# Reading a minibinder's interface with an EVE domain protein

Our target is an EVE domain-containing protein from Microbacterium dextranolyticum. The site is mostly a surface of beta strands, where valines and leucines lie among polar and charged side chains, with loops and helices contributing as well.

Here is the target: MRRTICQVTHPTSSTEWSVHSNAKTYDSESAFRDHDDILWTETHVKIRLGDTVYLYGAAPRSAITHECVVLERGLPFERAAEYRRYWRGEDPVTERRGRTWMRFSLVHTFTPGERARLSIAHLKVAGLKAAPQGRIHLPPGVAALVRDVRGE

And here is the starting design, a minibinder of 64 residues: NMIEKVKEKIEELEEQRKEARRELRELRENGGDPEKMAELKRMIYGLKDMIQALAQYIEENEDQ

Co-folded model of the target and the binder:
Amino acid sequence: MRRTICQVTHPTSSTEWSVHSNAKTYDSESAFRDHDDILWTETHVKIRLGDTVYLYGAAPRSAITHECVVLERGLPFERAAEYRRYWRGEDPVTERRGRTWMRFSLVHTFTPGERARLSIAHLKVAGLKAAPQGRIHLPPGVAALVRDVRGE
Amino acid sequence: NMIEKVKEKIEELEEQRKEARRELRELRENGGDPEKMAELKRMIYGLKDMIQALAQYIEENEDQ
């Protein structure tokens, strides 16, 4: 059985994640125009302080749109209420009352030119098997592509 | 204590990064100097690296 380096090594190194963002449920574009951070619920997928999170914007964007770093975890739902207006559909404060939240601090909003190079088609060539559905570790080839794109 | 000092440093660096990001956003919207935009981008990522390292320190040491 093959183990990943994250499962074997000391937890000192950061992990990079892709996190699905559907504009029909959350307006991340407006949120990051108005704020320098957003609140996201914690799940069984353990994203830790200092991890890098790339928001993947679902169709029609179909690209990585934002780079974030995780600076807080275990936050109460009252912190999430400040961002309520960006959620579409059911109220996450009511639906997720028993959950804790993490803060994604914005590092970079990818430009339209950068997003063209980080489209789902390019991500698949770089090693992504399918459009991210939720929270997944970023494949090494995708991480390399992102670093190349942001170096511009 | 050390954890508190590191959290304070992260806040300081995060504010510097936010200011650099705001300046970069203004230049992009107004068609500013490409060399200045590249410099701001390098600063933003340098600050991200510092902040990330400090956040990892907290993650490893706060769960006593």
């Amino acid at each position: 059985m093959r183990r990943t380096i994250c499962q074997v090594t000391h937890p000192t190194s950061s992990t990079e994640w892709s996190v699905h963002s559907n504009a029909k449920t959350y307006d991340s574009e407006s949120a990051f125009r108005d704020h320098d951070d957003i609140l996201w619920t914690e799940t069984h997928v353990k994203i830790r302080l200092g991890d890098t999170v790339y928001l993947y914007g679902a169709a029609p964007r179909s690209a990585i749109t934002h780079e974030c770093v995780v600076l807080e975890r275990g936050l109460p739902f009252e912190r999430a209420a400040e961002y309520r207006r960006y959620w579409r559909g059911e109220d996450p404060v009511t639906e997720r009352r028993g959950r804790t939240w993490m803060r994604f601090s914005l590092v970079h909003t990818f430009t339209p030119g950068e997003r063209a190079r980080l489209s789902i088609a390019h991500l698949k060539v770089a090693g992504l098997k399918a459009a991210p559905q939720g929270r997944i570790h970023l494949p090494p080839g995708v991480a390399a592509l992102v670093r190349d794109v942001r170096g511009e | 204590n050390m954890i508190e000092k590191v959290k304070e440093k992260i806040e300081e660096l995060e504010e510097q990064r936010k200011e650099a990001r705001r300046e970069l956003r203004e230049l992009r919207e107004n068609g500013g100097d490409p060399e200045k935009m590249a410099e701001l981008k390098r600063m933003i990522y340098g600050l991200k690296d510092m902040i990330q390292a400090l956040a990892q320190y907290i993650e490893e040491n706060e769960d006593q």

Every structure we discuss is computed, and every verdict on binding comes from a prediction about the interface, not a measurement.

The binder meets the site with two helices. Helix 1 reaches the target's Asp36, Arg103 and Ser105, while helix 2 runs from the target's Arg150, across Val107 and Glu67, to Leu49. We make each variant from the best design so far, which we call the reference, and judge it against that design.

## Along the target's strands

We begin with E14D and R17F in helix 1, a pair predicted to be neutral. The shorter Asp14 keeps the binder's salt bridge to target Arg103. Phe17 gives up the arginine's hydrogen bonds to target Ser105 and the Leu106 backbone, and rests on Val69 and Val107, so nonpolar packing may compensate for polar bonding. The starting design remains the reference.

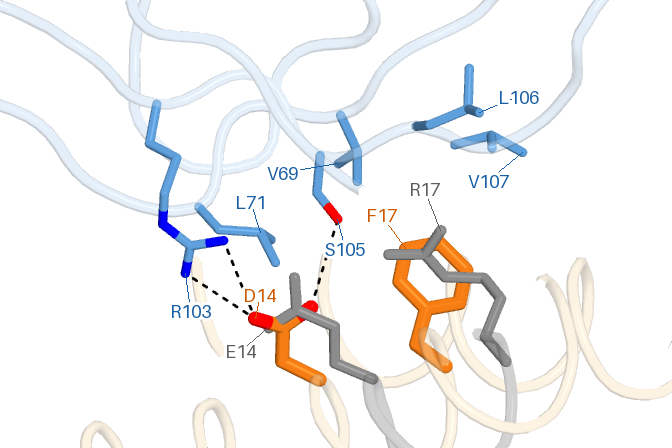
E14D and R17F are shown with old side chains in gray, new ones in orange, and target residues, including Val69, Arg103 and Val107, in blue. The close-ups each come from a single predicted structure, whose polar contacts are dashed; the text counts only contacts that most of the models share.

In helix 2, Y45I, Q56N and E60D together are predicted to be strongly deleterious. In the reference, binder Tyr45 hydrogen-bonds to target Glu67 and lies against Val107 and Arg150, while binder Gln56 and Glu60 touch target Ser14 and Thr12. The variant cannot be placed reliably, so we have no new contacts to read.

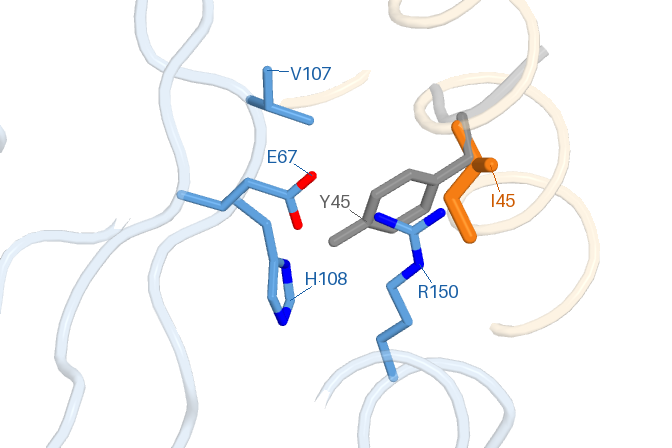
Y45I is laid onto the earlier design's pose, beside target Glu67, Val107 and Arg150.

Next come E14S and D49E, which are predicted to be beneficial. Binder Glu14 pairs with target Arg103 but also sits near the like-charged Asp37. With the small Ser14 there, binder Glu11 takes over the Arg103 bridge and binder Lys18 pairs with Asp37. Relief of repulsion is plausible, since position 49 makes no lasting contact either way, but the edits are not tested separately. Both are carried forward in the new reference.

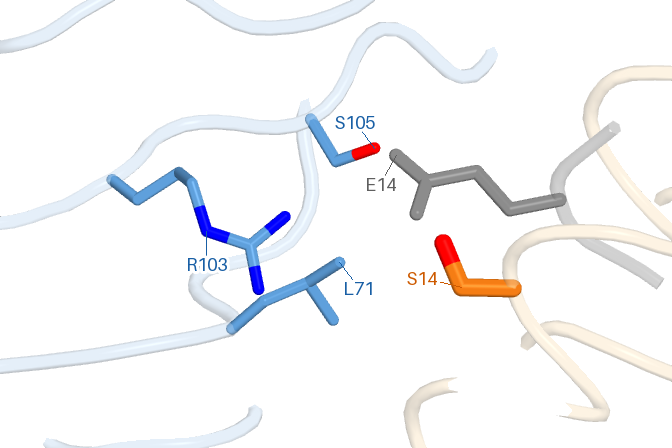
E14S appears with target Leu71, Arg103 and Ser105.

For R22K with Y45R, the prediction is neutral. Binder Lys22 lacks the old salt bridge to target Asp36. Arg45 replaces the tyrosine's hydrogen bond to target Glu67 with a salt bridge, but brings positive charge near target Arg150. The binder shifts, and gains and losses may cancel.

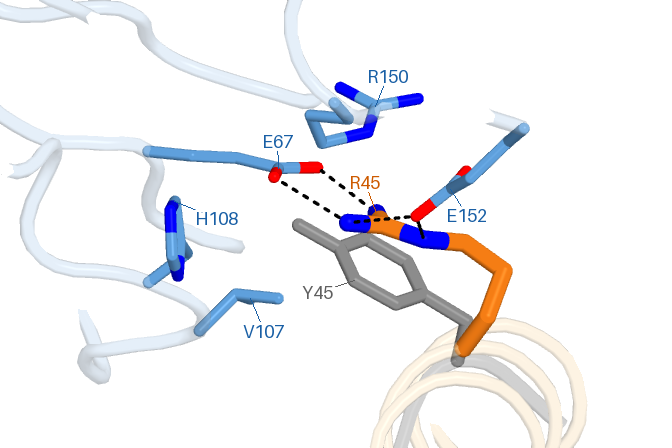
Y45R is drawn with target Glu67, Arg150 and Glu152.

K48I and I51S are predicted to be deleterious. Binder Lys48 uses its charged tip on target Thr52 and Glu67, and its carbon chain on Val69 and Val107; isoleucine keeps only Val107. Ser51 does meet target Leu71, but the binder moves, and its Glu11 and Arg17 lose their polar links to the strands.

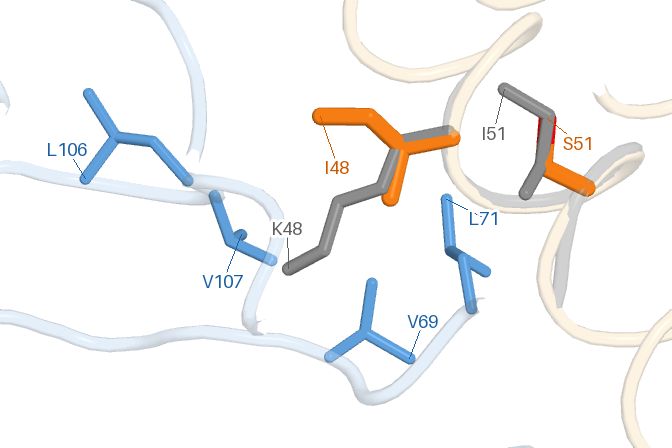
K48I and I51S are seen near target Val69, Leu71 and Val107, with the old binder laid onto the new pose.

Now take R17W, G46L and K48H, a combination predicted to be strongly deleterious. The binder's Trp17 spreads over target Val69, Leu71 and Val107 without the arginine's hydrogen bonds. His48 bonds to the backbone of target Gly50 in place of Thr52 and Glu67, and position 46 stays out of contact. The binder is displaced, which suggests that broader local packing need not suit the whole interface.

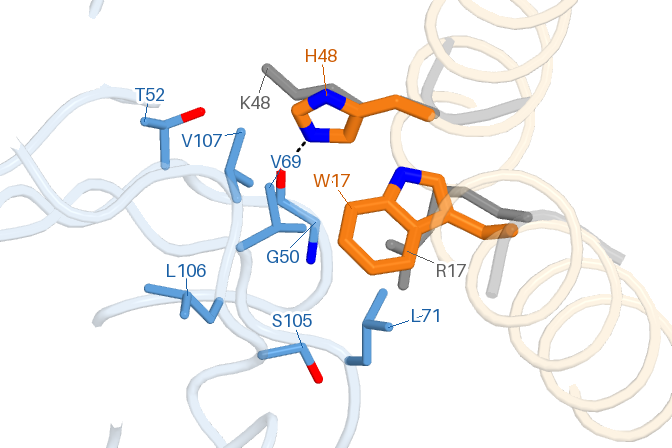
R17W and K48H appear with target Gly50, Val69, Leu71 and Val107, the old binder laid onto the new pose.

## The charged rim around the target's Asp36 and Arg150

The variant with R21E and Q56D is predicted to be strongly deleterious. In the reference, binder Arg21 pairs with target Asp36 and lies along Leu106 and Val107, while binder Gln56 hydrogen-bonds to target Ser13. A glutamate facing Asp36 could well be repelled, but no dependable arrangement emerges in which to check that.

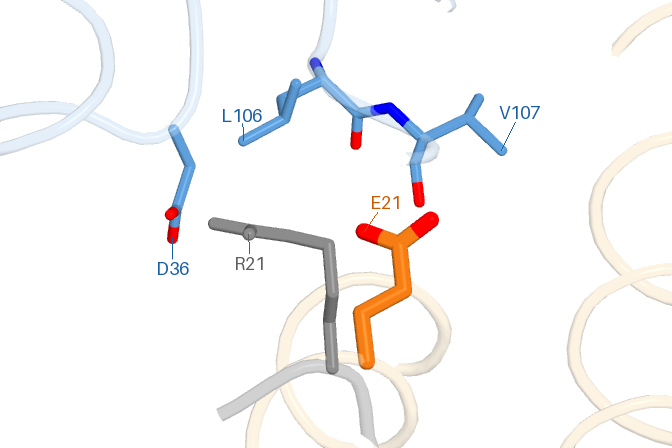
R21E is shown with target Asp36, Leu106 and Val107.

What about K41R with E49K? The predicted effect is strongly deleterious. Binder position 41 trades a hydrogen bond to the target's Arg150 backbone for a salt bridge with Glu114, and position 49 reverses charge without finding a partner. These modest contact changes do not explain so large a drop.

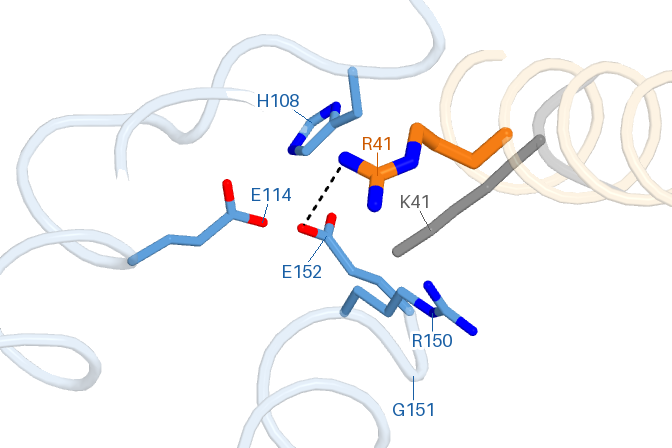
K41R sits among target His108, Glu114 and Arg150.

M43K and Y45I are predicted to be deleterious. Binder position 43 has no regular partner before or after. Ile45 still touches target Arg150 but loses Glu67 and Val107, probably because it has neither the tyrosine's reach nor its hydroxyl.

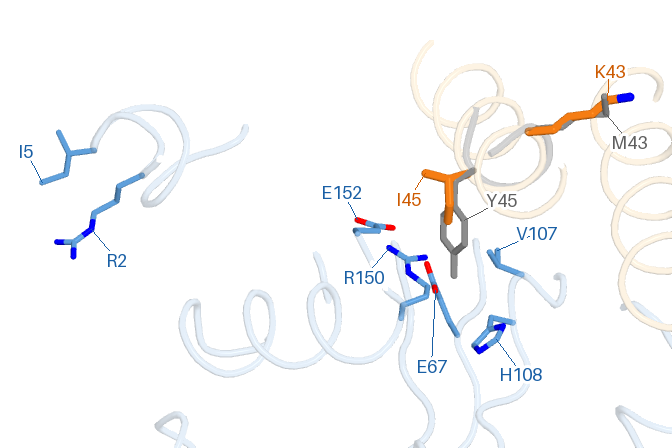
Y45I and M43K are drawn with target residues including Glu67, Val107 and Arg150.

Pairing R17H with R42E gives a strongly deleterious prediction. The binder's His17 keeps a hydrogen bond to target Ser105 and touches Leu71, but lets go of the Leu106 backbone. The binder repositions, and its Glu11 parts from target Arg103. Position 42 stays off the target, though its charge reversal may still contribute.

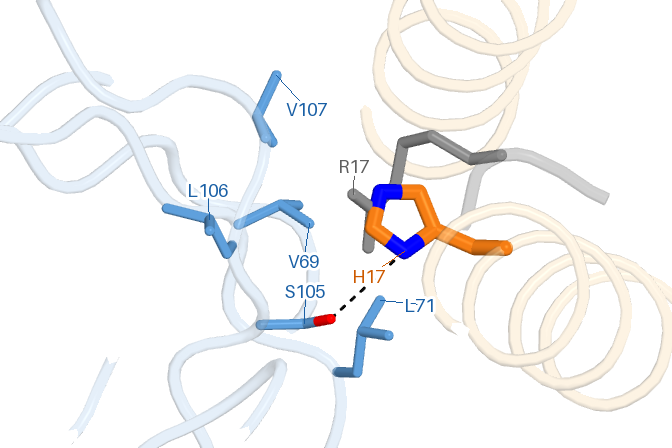
R17H appears beside target Leu71, Ser105 and Leu106.

R42A with Y45K is predicted to be strongly deleterious, and yields no trustworthy placement. Of the two original binder residues, only Tyr45 consistently touches the target, at Glu67, Val107 and Arg150. Its loss is a suspect in this setting, but we cannot assign it the blame.

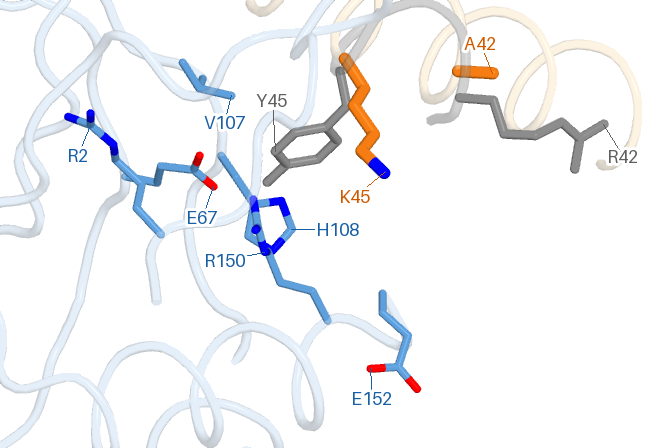
Y45K and R42A are shown with target residues including Glu67, Val107 and Arg150.

## Around the target's Val107, His108 and Thr109

With R28A and R42M, we get a neutral prediction. Binder Arg28 only grazes target His108, so alanine has little to lose, and Met42 is as unengaged as the arginine it replaces. Binder Lys41 also loses its bond to the target's Arg150 backbone, at no evident cost.

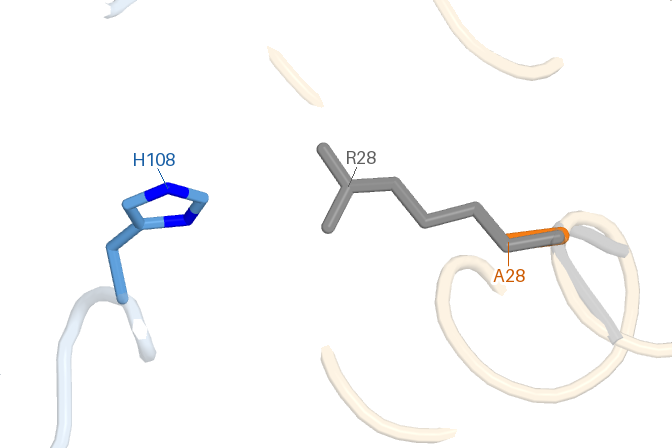
R28A is pictured with target His108.

The helix 1 edits R17M, L24Y and R25E are predicted to be beneficial. The binder's Met17 exchanges hydrogen bonds to target Ser105 and Leu106 for packing against Val107, a natural partner for a flexible, nonpolar chain. Tyr24 and Glu25, at previously unengaged positions, just brush target His108 and Thr109. Meanwhile binder Arg28 gains a hydrogen bond to the Thr109 backbone and rests on target Thr111. The credit belongs to the set, and this variant becomes the reference.

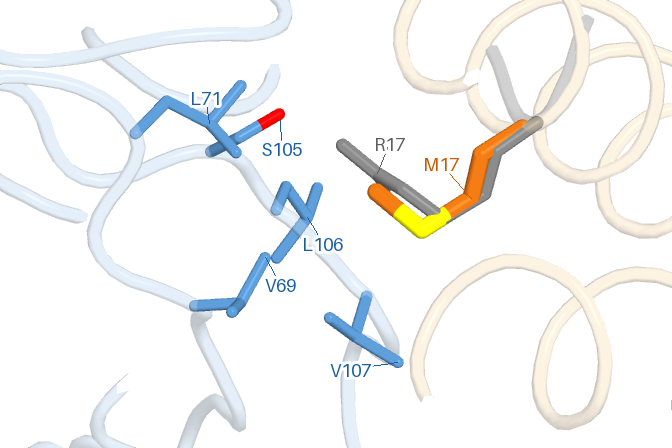
R17M is drawn with target Ser105, Leu106 and Val107.

On that background, E11A, K41N and Y45K are predicted to be neutral. The binder's Ala11 drops the bridge to target Arg103, and Asn41 keeps a hydrogen bond with target Arg150. In a shifted pose, Lys45 leaves the tyrosine's partners and pairs with target Glu152. So a lysine at 45 can be tolerated, apparently depending on the surrounding sequence.

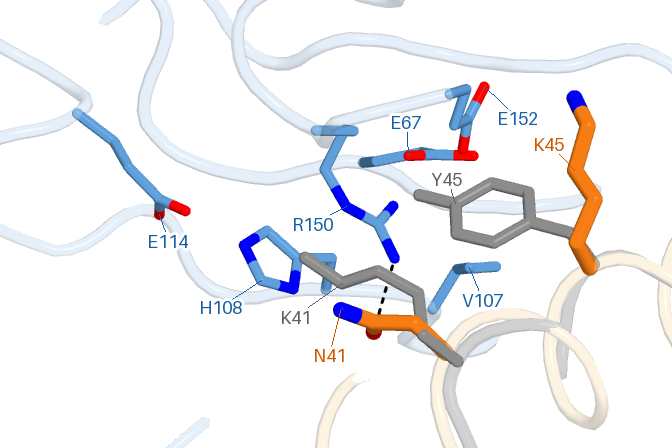
Y45K and K41N appear with target Glu67, Arg150 and Glu152.

## The target's loops and the strands between them

K41Y together with E59R is predicted to be neutral. The binder's Tyr41 still hydrogen-bonds to target Arg150 and adds packing there and on Glu152. Arg59 forfeits the glutamate's salt bridges to target Arg48 and Arg73, but bonds to the backbones of Ser13 and Leu49. Those contacts may offset the like charge now facing Arg48.

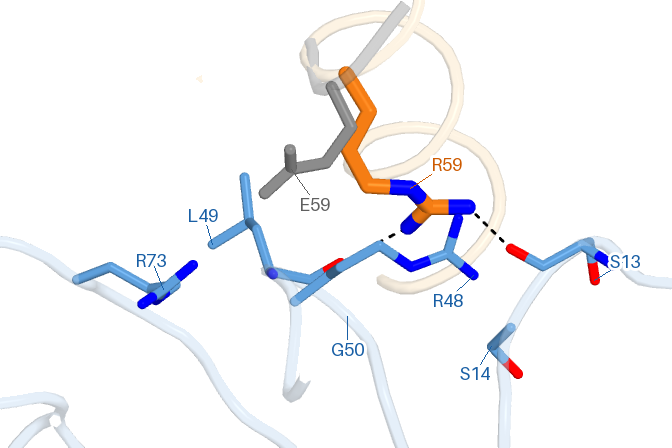
E59R is shown among target Ser13, Arg48, Leu49 and Arg73.

For R28N and Q56N, the predicted effect is neutral. Shortening binder residue 28 removes its bond to the target's Thr109 backbone, while residue 56 goes from skimming target Ser13 to bonding with the Thr12 backbone. A gain at one end may balance a loss at the other.

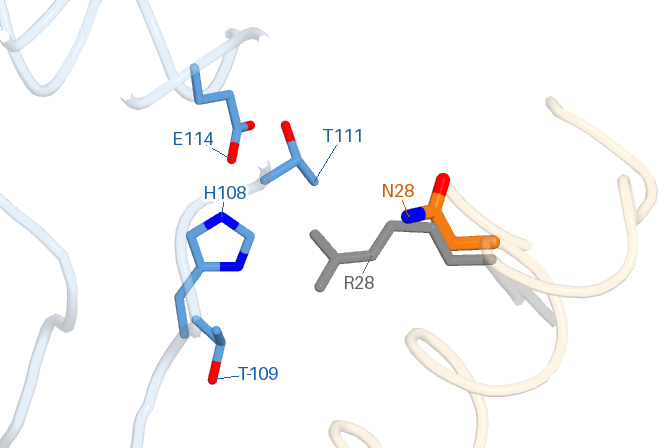
R28N is seen with target Thr109 and Thr111.

Then we have R21A and R28F, predicted to be deleterious. The binder's Ala21 cannot pair with target Asp36 and hardly reaches Val107. Phe28 stays on target Thr111 but loses the Thr109 bond. Since the previous variant tolerates losing that bond, removing Arg21 looks the likelier cause.

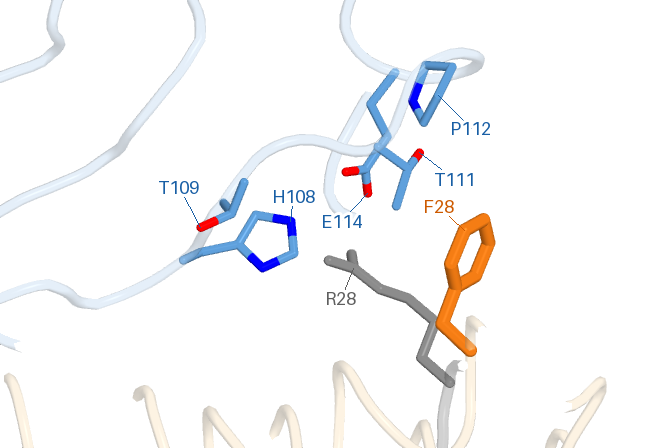
R28F lies near target Thr109, Thr111 and Pro112.

I10V, K48I and A53L come out neutral in the prediction. Binder position 10 remains at the fringe of target Leu71. Ile48 again loses target Thr52 and Glu67, but this time holds both Val69 and Val107, and Leu53 finds a new contact on target Thr12. That packing may be why this variant fares differently from the earlier one with K48I.

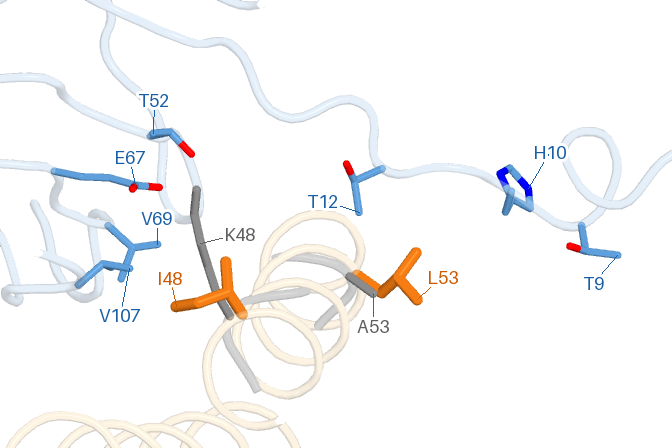
K48I and A53L are drawn with target Thr12, Thr52, Glu67, Val69 and Val107.

The combination of K9E, K41N and I44V is predicted to be neutral. Binder position 9 stays clear of the target, Asn41 loses the lysine's bond to the target's Arg150 backbone, and Val44 only grazes target Val107, as the isoleucine does. Binder Tyr24 settles against target His108, and the reference stands.

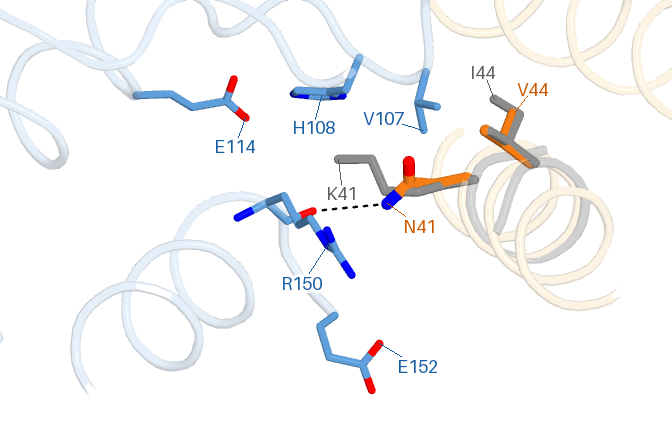
K41N and I44V appear with target Val107, His108 and Arg150.

## The interface as a whole

The best design overall carries E14S, R17M, L24Y, R25E and D49E. It is predicted to bind better than the start, and its interface is modelled with confidence.

Here is its sequence: NMIEKVKEKIEELSEQMKEARREYEELRENGGDPEKMAELKRMIYGLKEMIQALAQYIEENEDQ

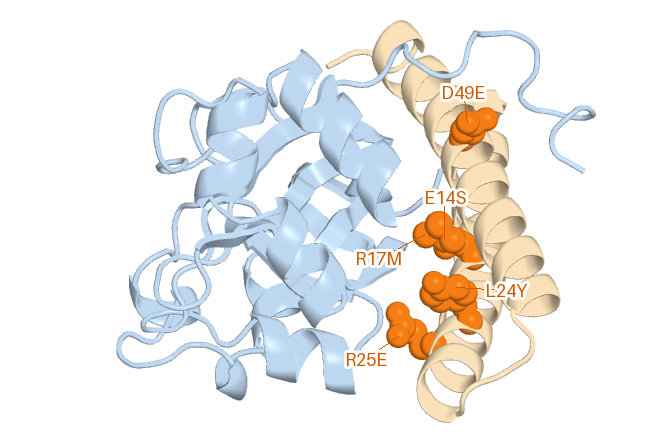
The whole final complex shows the target in pale blue and the binder in pale orange, with side chains that differ from the start as orange spheres.

So what does this target want? Our edits always come in groups, so the advice for any single position is an inference. On binder helix 1, the predictions favor arginine at 21, long enough to cover target Leu106 and Val107 while pairing with Asp36. Binder Lys18 and Arg22 add positive charge at the same acidic patch. The predictions also favor a small, uncharged residue at 14 and a flexible, nonpolar one at 17. Phenylalanine there is tolerated, whereas tryptophan and histidine both appear in strongly deleterious variants.

On helix 2, the favored design keeps Tyr45 and Lys48, which combine packing on target Val107 with polar bonds to Glu67. Both can be replaced in some settings, although both variants with isoleucine at 45 fare worse. Farther along, binder Gln52 hydrogen-bonds to target Ser14, Gly50 and Thr52, and binder Ala55 and Ile58 cover target Leu49, though no variant tests these three. Binder positions 11, 28 and 59 appear more forgiving, and 41 accepts asparagine or tyrosine.

The predictions argue against removing or reversing the charge at 21, and they suggest caution with charge reversals at 42 and 49, even though neither holds a steady contact. What they favor overall is a binder that covers the target's exposed valines with side chains that fit, and meets the acidic residues around them with complementary charges and hydrogen bonds.